# Side-chain swaps in a nanobody against a Eubacteriales transcriptional repressor

The target, a transcriptional repressor from Eubacteriales: MDSGSGFREILRHAGLKYTKQRASILKVLTESEQPVSAEQIFLELQRNGTNANLSTVYRILESLAAKGIVLKTSIGSDTKALFEMNSSVHKHRMICINCRDMTSVEGCPLEEYEKMLKDRTGFDVTGHKLEIYGYCEKCKKQNK

The starting nanobody, numbered sequentially rather than by an antibody scheme: EVQLVESGGGLVQAGGSLRLSCVASGIIIRRRLLAWYRQPPGNERDWVATILMAIKVYADSVKGRFTVSRDNAKNTLYLQMNSLEPEDTATYYCWDHRTDIWGQGTLVTVSS

Backbone model:
Amino acid sequence: MDSGSGFREILRHAGLKYTKQRASILKVLTESEQPVSAEQIFLELQRNGTNANLSTVYRILESLAAKGIVLKTSIGSDTKALFEMNSSVHKHRMICINCRDMTSVEGCPLEEYEKMLKDRTGFDVTGHKLEIYGYCEKCKKQNK
Amino acid sequence: EVQLVESGGGLVQAGGSLRLSCVASGIIIRRRLLAWYRQPPGNERDWVATILMAIKVYADSVKGRFTVSRDNAKNTLYLQMNSLEPEDTATYYCWDHRTDIWGQGTLVTVSS
Repeated sequence: MDSGSGFREILRHAGLKYTKQRASILKVLTESEQPVSAEQIFLELQRNGTNANLSTVYRILESLAAKGIVLKTSIGSDTKALFEMNSSVHKHRMICINCRDMTSVEGCPLEEYEKMLKDRTGFDVTGHKLEIYGYCEKCKKQNK
Repeated sequence: EVQLVESGGGLVQAGGSLRLSCVASGIIIRRRLLAWYRQPPGNERDWVATILMAIKVYADSVKGRFTVSRDNAKNTLYLQMNSLEPEDTATYYCWDHRTDIWGQGTLVTVSS
């Protein structure tokens, strides 16, 4: 009564049929602390024994993104798409310039600033983009 | 060891409200697929609501009346039940998809 129904209900609500491939992709995304590429998801599916080729992974990710279950994004000027589960938490990323590991920062440091801009200018702020670059703790030790 | 412990059930009159809690231990719920189920007397366990990060989905019978949420700091899943009806009478269970572990349940009785 049972375990498959968790992802089944999410997919059904979005108008998507349940498949092991879709559930496995969602499982990989829920277990990742940072956005991942379709290639990374593909490799994880291979390790877990779920049979899907890379083009199938892309197609599923695009459909999940179109339904709002997954967020498709790119970091910096890179054209490579990254994917993550849709979260209600407004997050910004700290990106290590050496190893490219990403750490999420909860909360928005621009919230008060955007409120001040709205009050001062009347501009209706609907969003912003903020990425922070530096060295992670591991790479900071190796760098010096 | 994983444990889910429900609480907050009780007797409430139709039209009333009740908030159920499910406290988790042995897992961190922040990124987990979690769900509420209910078992009406003499019937099978029915799905009520599922939460996965920002995604919340509900059974048709509870849409607009029930809200699932979680508090990551307290490692607790909630079910806010409003506009309760006698047919909502059931034992309510929380469930963790990854471990397939159920709580012991909390009884909700809605009187007419």

Every structure and binding outcome here is a computed prediction, not a measurement.

## The target's N-terminus and the binder's CDR2

The first candidate combines Ile55Thr and His97Asp. In CDR2, Ile55 lies against target Ile10 and Ile69; in CDR3, His97 touches target Ser3 and Phe7 and hydrogen-bonds to the Ser3 backbone. Carrying both swaps, the binder is predicted to bind better, and it becomes the parent sequence.

Thr55 keeps only the Ile10 contact, while Asp97 hydrogen-bonds to the backbone of target Gly4, Ser5 and Gly6. A helix begins here, and a short carboxylate suits its exposed amides. That is a plausible source of the gain, though the swaps are not separated.

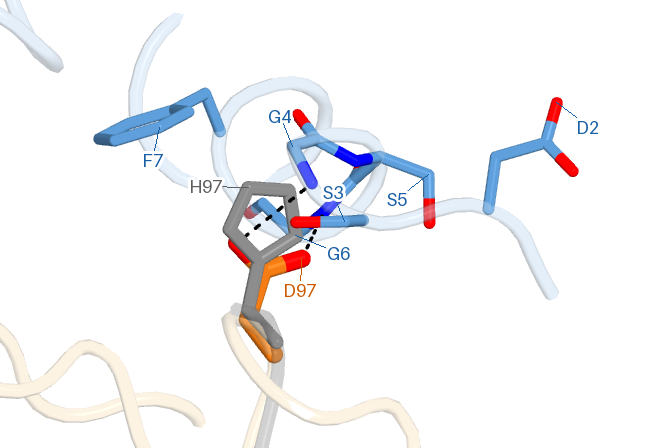
His97Asp beside target Asp2 to Phe7, with the old side chain gray, the new one orange and the target blue. Dashes in these pictures mark polar contacts in a single prediction; the text goes by what most predictions agree on, which may be fewer bonds.

Next come Leu52Ala and Asp97Glu. Leu52, in CDR2, meets target Phe7, Thr30 and Met85, and Asp97 holds the start of the helix. This pair is predicted to hurt binding badly. No reliable complex emerges; alanine may leave a hydrophobic gap, and glutamate may overreach the amides.

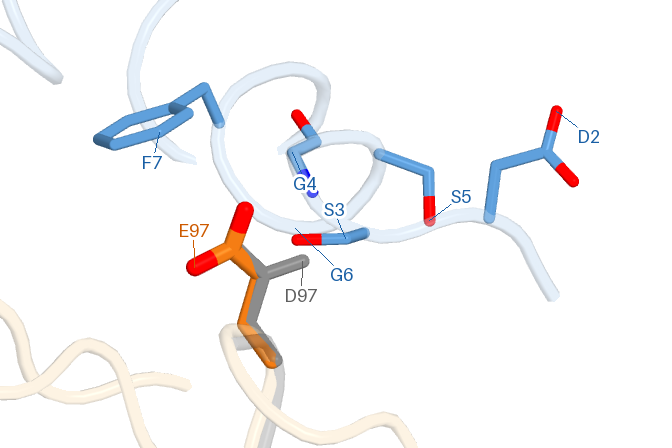
Asp97Glu, overlaid on the parent's pose, near target Asp2 to Phe7.

## CDR1 and CDR2 against the target's loops and helices

Arg30Tyr replaces CDR1's salt bridge partner for target Glu33. It comes with Ala54Thr in CDR2, where alanine nestles against target Asn86 to Ser88 and forms a backbone hydrogen bond with Asn86. The computed result is much weaker binding. Tyr30 finds no steady partner and Thr54 only grazes the loop, so lost charge pairing and a poor fit for the branched side chain could both contribute.

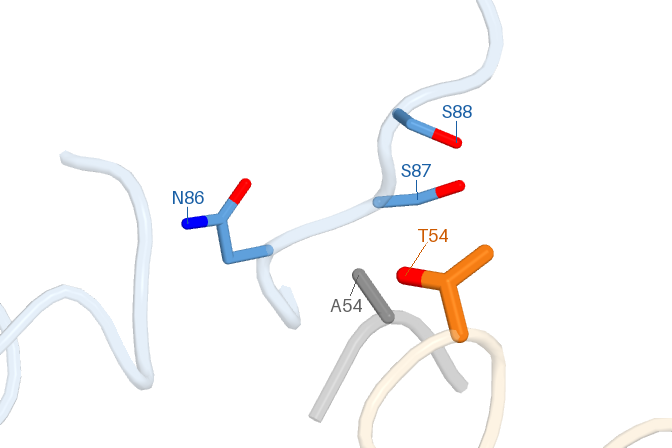
Ala54Thr beside target Asn86, Ser87 and Ser88.

Arg32His alters a CDR1 residue with no stable hold on the target. This candidate outperforms the parent sequence in predicted binding and replaces it. Histidine makes no steady contact either, so the contacts do not explain the gain.

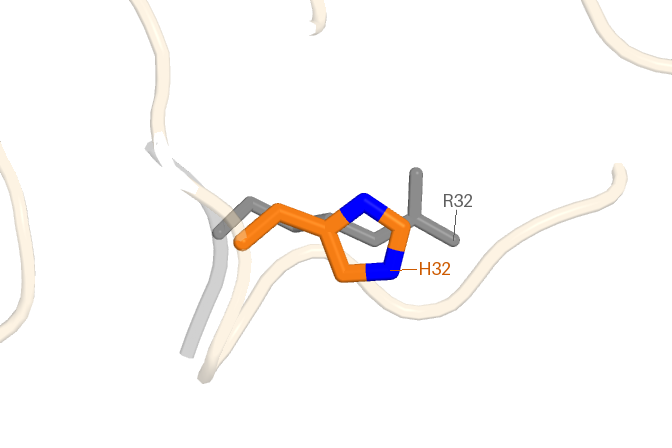
Arg32His, with no target residue close enough to be drawn.

Leu33Asn and Val57Pro change two hydrophobic contacts with one helix: CDR1's Leu33 covers target Gly6 and Phe7, and CDR2's Val57 meets target Glu9, Ile10 and His13. With these, predicted binding is severely impaired, and the binder's placement is uncertain. Asparagine probably suits the nonpolar patch poorly, and proline may distort the backbone.

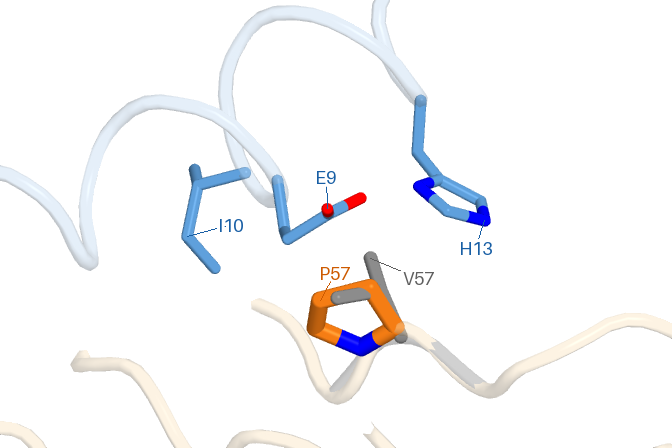
Val57Pro, overlaid on the parent's pose, near target Glu9, Ile10 and His13.

Consider Arg31Leu with Thr55Leu. In CDR1, Arg31 hydrogen-bonds to the backbone of target Leu29, Thr30 and Ser32, while Thr55 rests on target Ile10. The pair is expected to hurt binding greatly. Leu31 only brushes target Thr30 and Glu33, and Leu55 trades Ile10 for Ile69. Leucine's side chain cannot donate arginine's hydrogen bonds, which likely accounts for some of the loss.

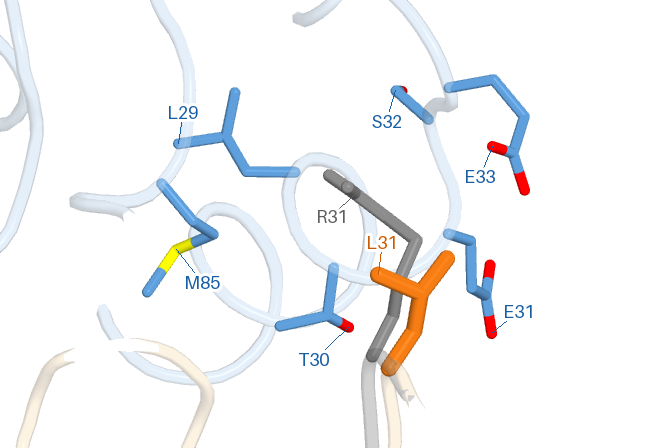
Arg31Leu beside target Leu29 to Glu33 and Met85.

Arg31Gly removes that same hydrogen-bonding side chain, while Leu33Tyr enlarges the one over target Gly6 and Phe7. The calculation gives far weaker binding, without a dependable arrangement. Glycine cannot reach the carbonyls that arginine does, and tyrosine may crowd the helix.

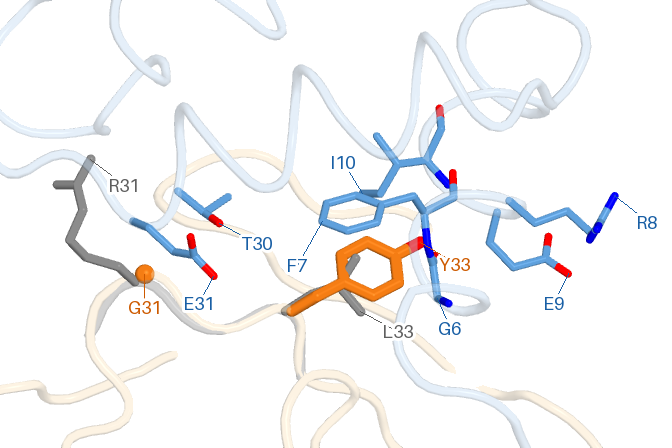
Arg31Gly and Leu33Tyr, overlaid on the parent's pose, near target Gly6 to Ile10, Thr30 and Glu31.

Leu33Arg revisits the contact with target Gly6 and Phe7, alongside Tyr58His in CDR2, where the tyrosine's backbone hydrogen-bonds to target His13. This binder is predicted to fall far short of the parent sequence. Its docking is unresolved, but burying a long, charged side chain against a nonpolar patch would be costly.

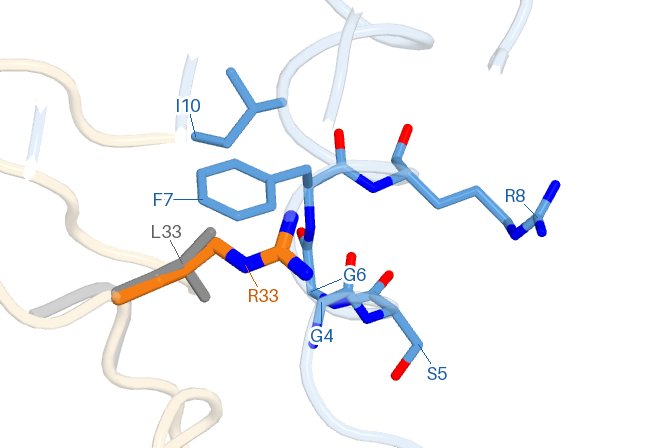
Leu33Arg, overlaid on the parent's pose, near target Gly4 to Arg8 and Ile10.

## The patch around target Phe7 and the CDR3 contacts

Leu52Trp and Asp97Phe introduce two aromatic side chains. Leu52 now sits among target Phe7, Ile10, Thr30 and Met85, and Asp97 binds the target's Gly4 to Gly6 backbone. Carrying these, the binder is greatly impaired in modelled binding, with no trustworthy complex. Tryptophan may overfill the site, and phenylalanine has no carboxylate for the amides.

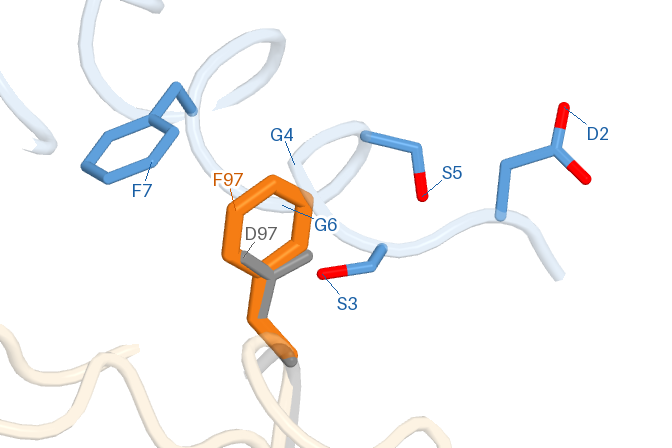
Asp97Phe, overlaid on the parent's pose, near target Asp2 to Phe7.

Now take Ala54Ser and Asp97Ser, at the contacts with the target's Asn86 loop and helix start, respectively. Together they are predicted to hurt binding sharply, and the binder's position is again in doubt. Serine can cap a helix, but may lack the reach and charge needed here; the extra hydroxyl at position 54 could also matter.

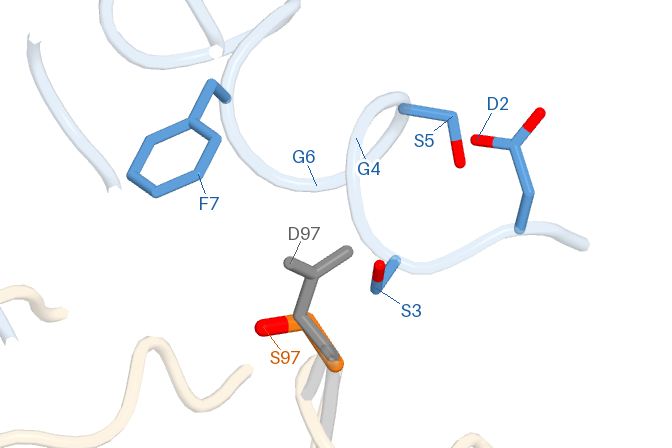
Asp97Ser beside target Asp2 to Phe7.

Leu52Val shortens the residue among target Phe7, Ile10, Thr30 and Met85, and Thr99Asn changes a CDR3 residue with no steady partner. Here the computed binding is tighter, and both swaps enter the parent sequence.

Val52 gives up Thr30 but keeps the three hydrophobic partners. Asn99 makes no stable contact, although neighboring Asp100 gains a hydrogen bond to the backbone of target Met1. A snugger fit at position 52 or a subtly reshaped CDR3 could be responsible.

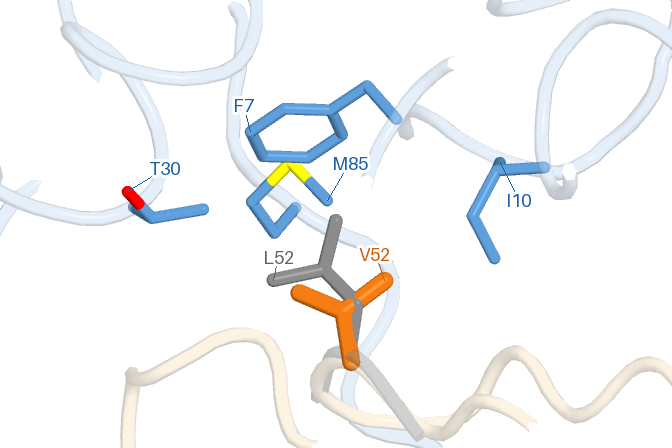
Leu52Val among target Phe7, Ile10, Thr30 and Met85.

Tyr58Lys and Asp100Thr affect the binder's hydrogen bonds to target His13 and Met1, respectively. This candidate roughly matches the parent sequence in predicted binding and is not carried forward. Lys58 has no steady contact, and Thr100 shifts to target Asp2 and Ser3. Either the two lost bonds matter little, or the new contacts compensate.

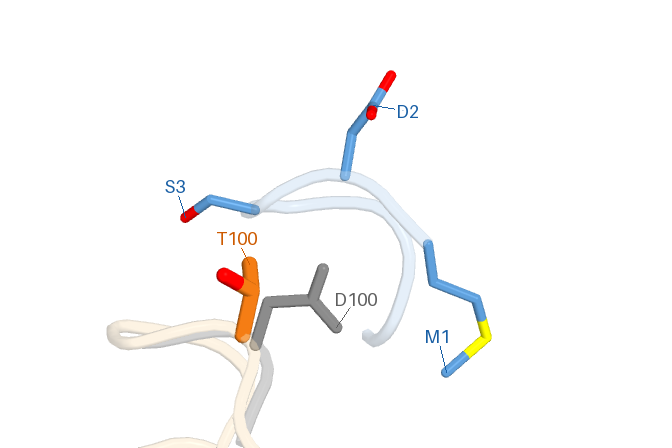
Asp100Thr beside target Met1, Asp2 and Ser3.

## The start of the target's first helix

Leu33Ala trims the side chain over target Gly6 and Phe7, while Asp97Glu lengthens the one bound to the target's Gly4 to Gly6 backbone. With both, predicted binding is heavily impaired. Ala33 reaches only Phe7, and Glu97 keeps a hydrogen bond only to Gly4. This suggests that the right charge is not enough without the right length, though the reduced packing may share the blame.

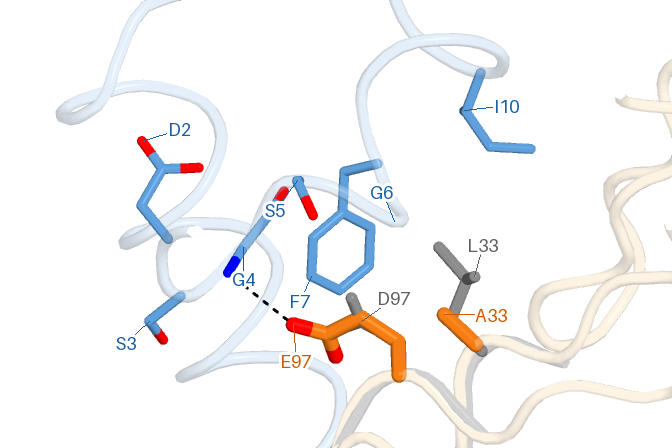
Asp97Glu and Leu33Ala beside target Asp2 to Phe7 and Ile10.

Then there is Asp97Phe alone, replacing the carboxylate at the target's Gly4 to Gly6 backbone. It is predicted to hurt binding greatly. The ring lies against target Ser3, Gly6 and Phe7, but the hydrogen bonds disappear, and the binder also loses contacts with target His13 and its hydrogen bond to target Met1. As a lone swap, this is the clearest evidence that nonpolar contact does not substitute for the aspartate.

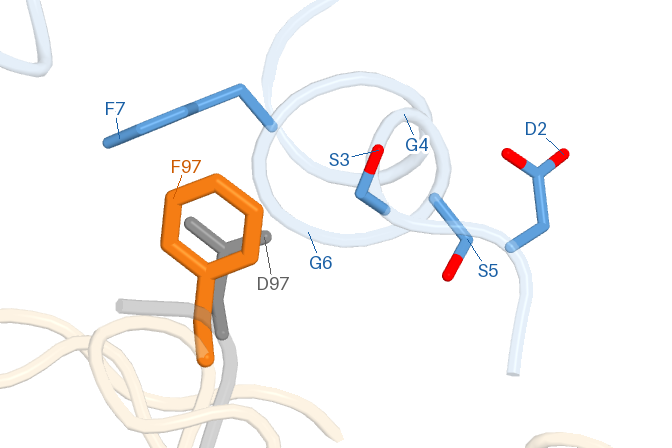
Asp97Phe beside target Asp2 to Phe7.

Leu33Phe changes the contact with target Gly6 and Phe7. It is paired with Arg98Phe in CDR3, where arginine bonds to target Ser3 through its own backbone and also hydrogen-bonds to the target's Thr30 backbone. Computed binding is much weaker, and no convincing complex forms. Position 33 may lack room for a ring, and Phe98 could not supply the bond to Thr30.

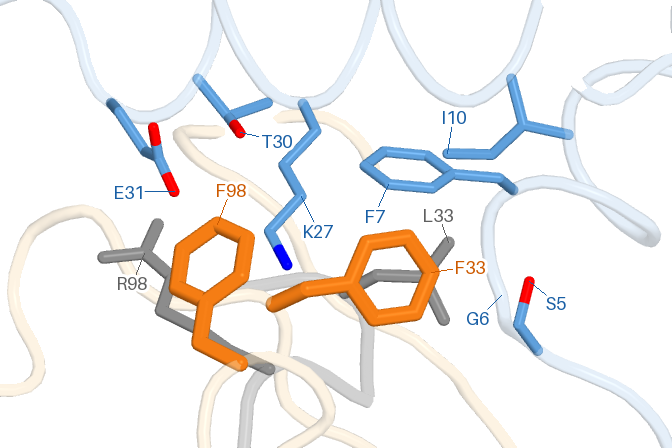
Leu33Phe and Arg98Phe near target Ser5 to Phe7, Ile10, Lys27, Thr30 and Glu31.

Leu33Asp and Asp97Leu exchange the residue types facing the target's Gly6 and Phe7 patch and its exposed helix amides. This binder underperforms the parent sequence by a wide predicted margin, with no well-defined docking. Both sites are probably mismatched, with charge against a nonpolar surface and hydrocarbon against hydrogen-bond donors.

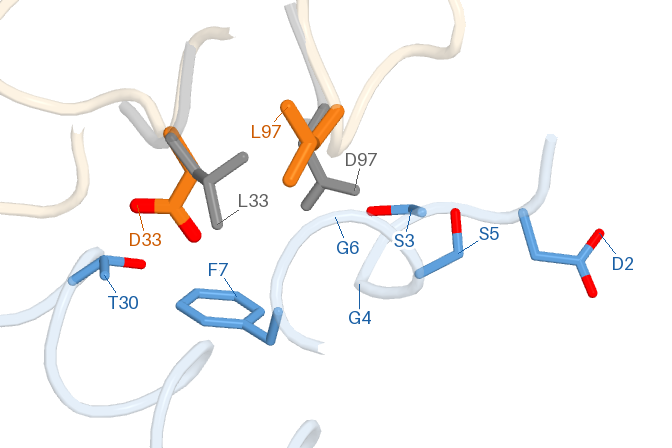
Asp97Leu and Leu33Asp, overlaid on the parent's pose, near target Asp2 to Phe7 and Thr30.

## The whole interface

The best design carries Arg32His, Leu52Val, Ile55Thr, His97Asp and Thr99Asn. It is predicted to bind far better than the starting nanobody, through a confidently modelled interface.

Its sequence is: EVQLVESGGGLVQAGGSLRLSCVASGIIIRRHLLAWYRQPPGNERDWVATIVMATKVYADSVKGRFTVSRDNAKNTLYLQMNSLEPEDTATYYCWDDRNDIWGQGTLVTVSS

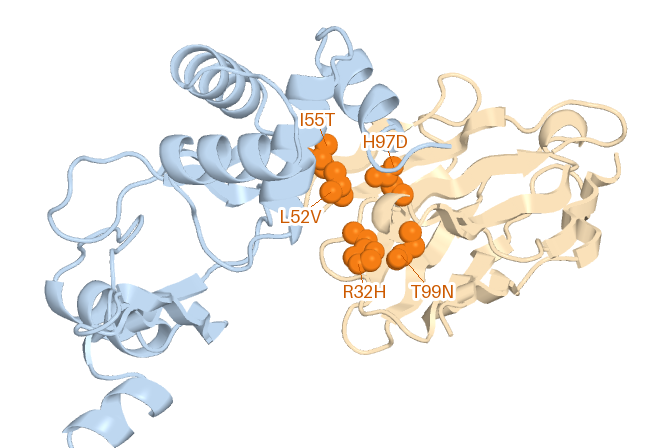
The final complex, with the target pale blue, the binder pale orange and the side chains that differ from the start as orange spheres.

The predictions favor a short carboxylate, binder Asp97, at the start of the target's first helix. Along that helix they favor moderately sized aliphatic side chains: binder Leu33 over target Gly6 and Phe7, Val52 among target Phe7, Ile10 and Met85, and Val57 by target Ile10 and His13. Around this core, the favored binder keeps Arg30 for target Glu33, Arg31 and Arg98 for backbone carbonyls around target Thr30, and a small Ala54 against the target's Asn86 loop. His32, Thr55 and Asn99 belong to the favored combination, while binder positions 58 and 100 appear more tolerant.

The predictions argue against replacing Asp97, putting polar, charged, tiny or aromatic residues at position 33, taking position 52 to either extreme of size, and removing the contacting arginines. Apart from Asp97Phe, these warnings rest on paired swaps, so the cost of each individual change remains an inference.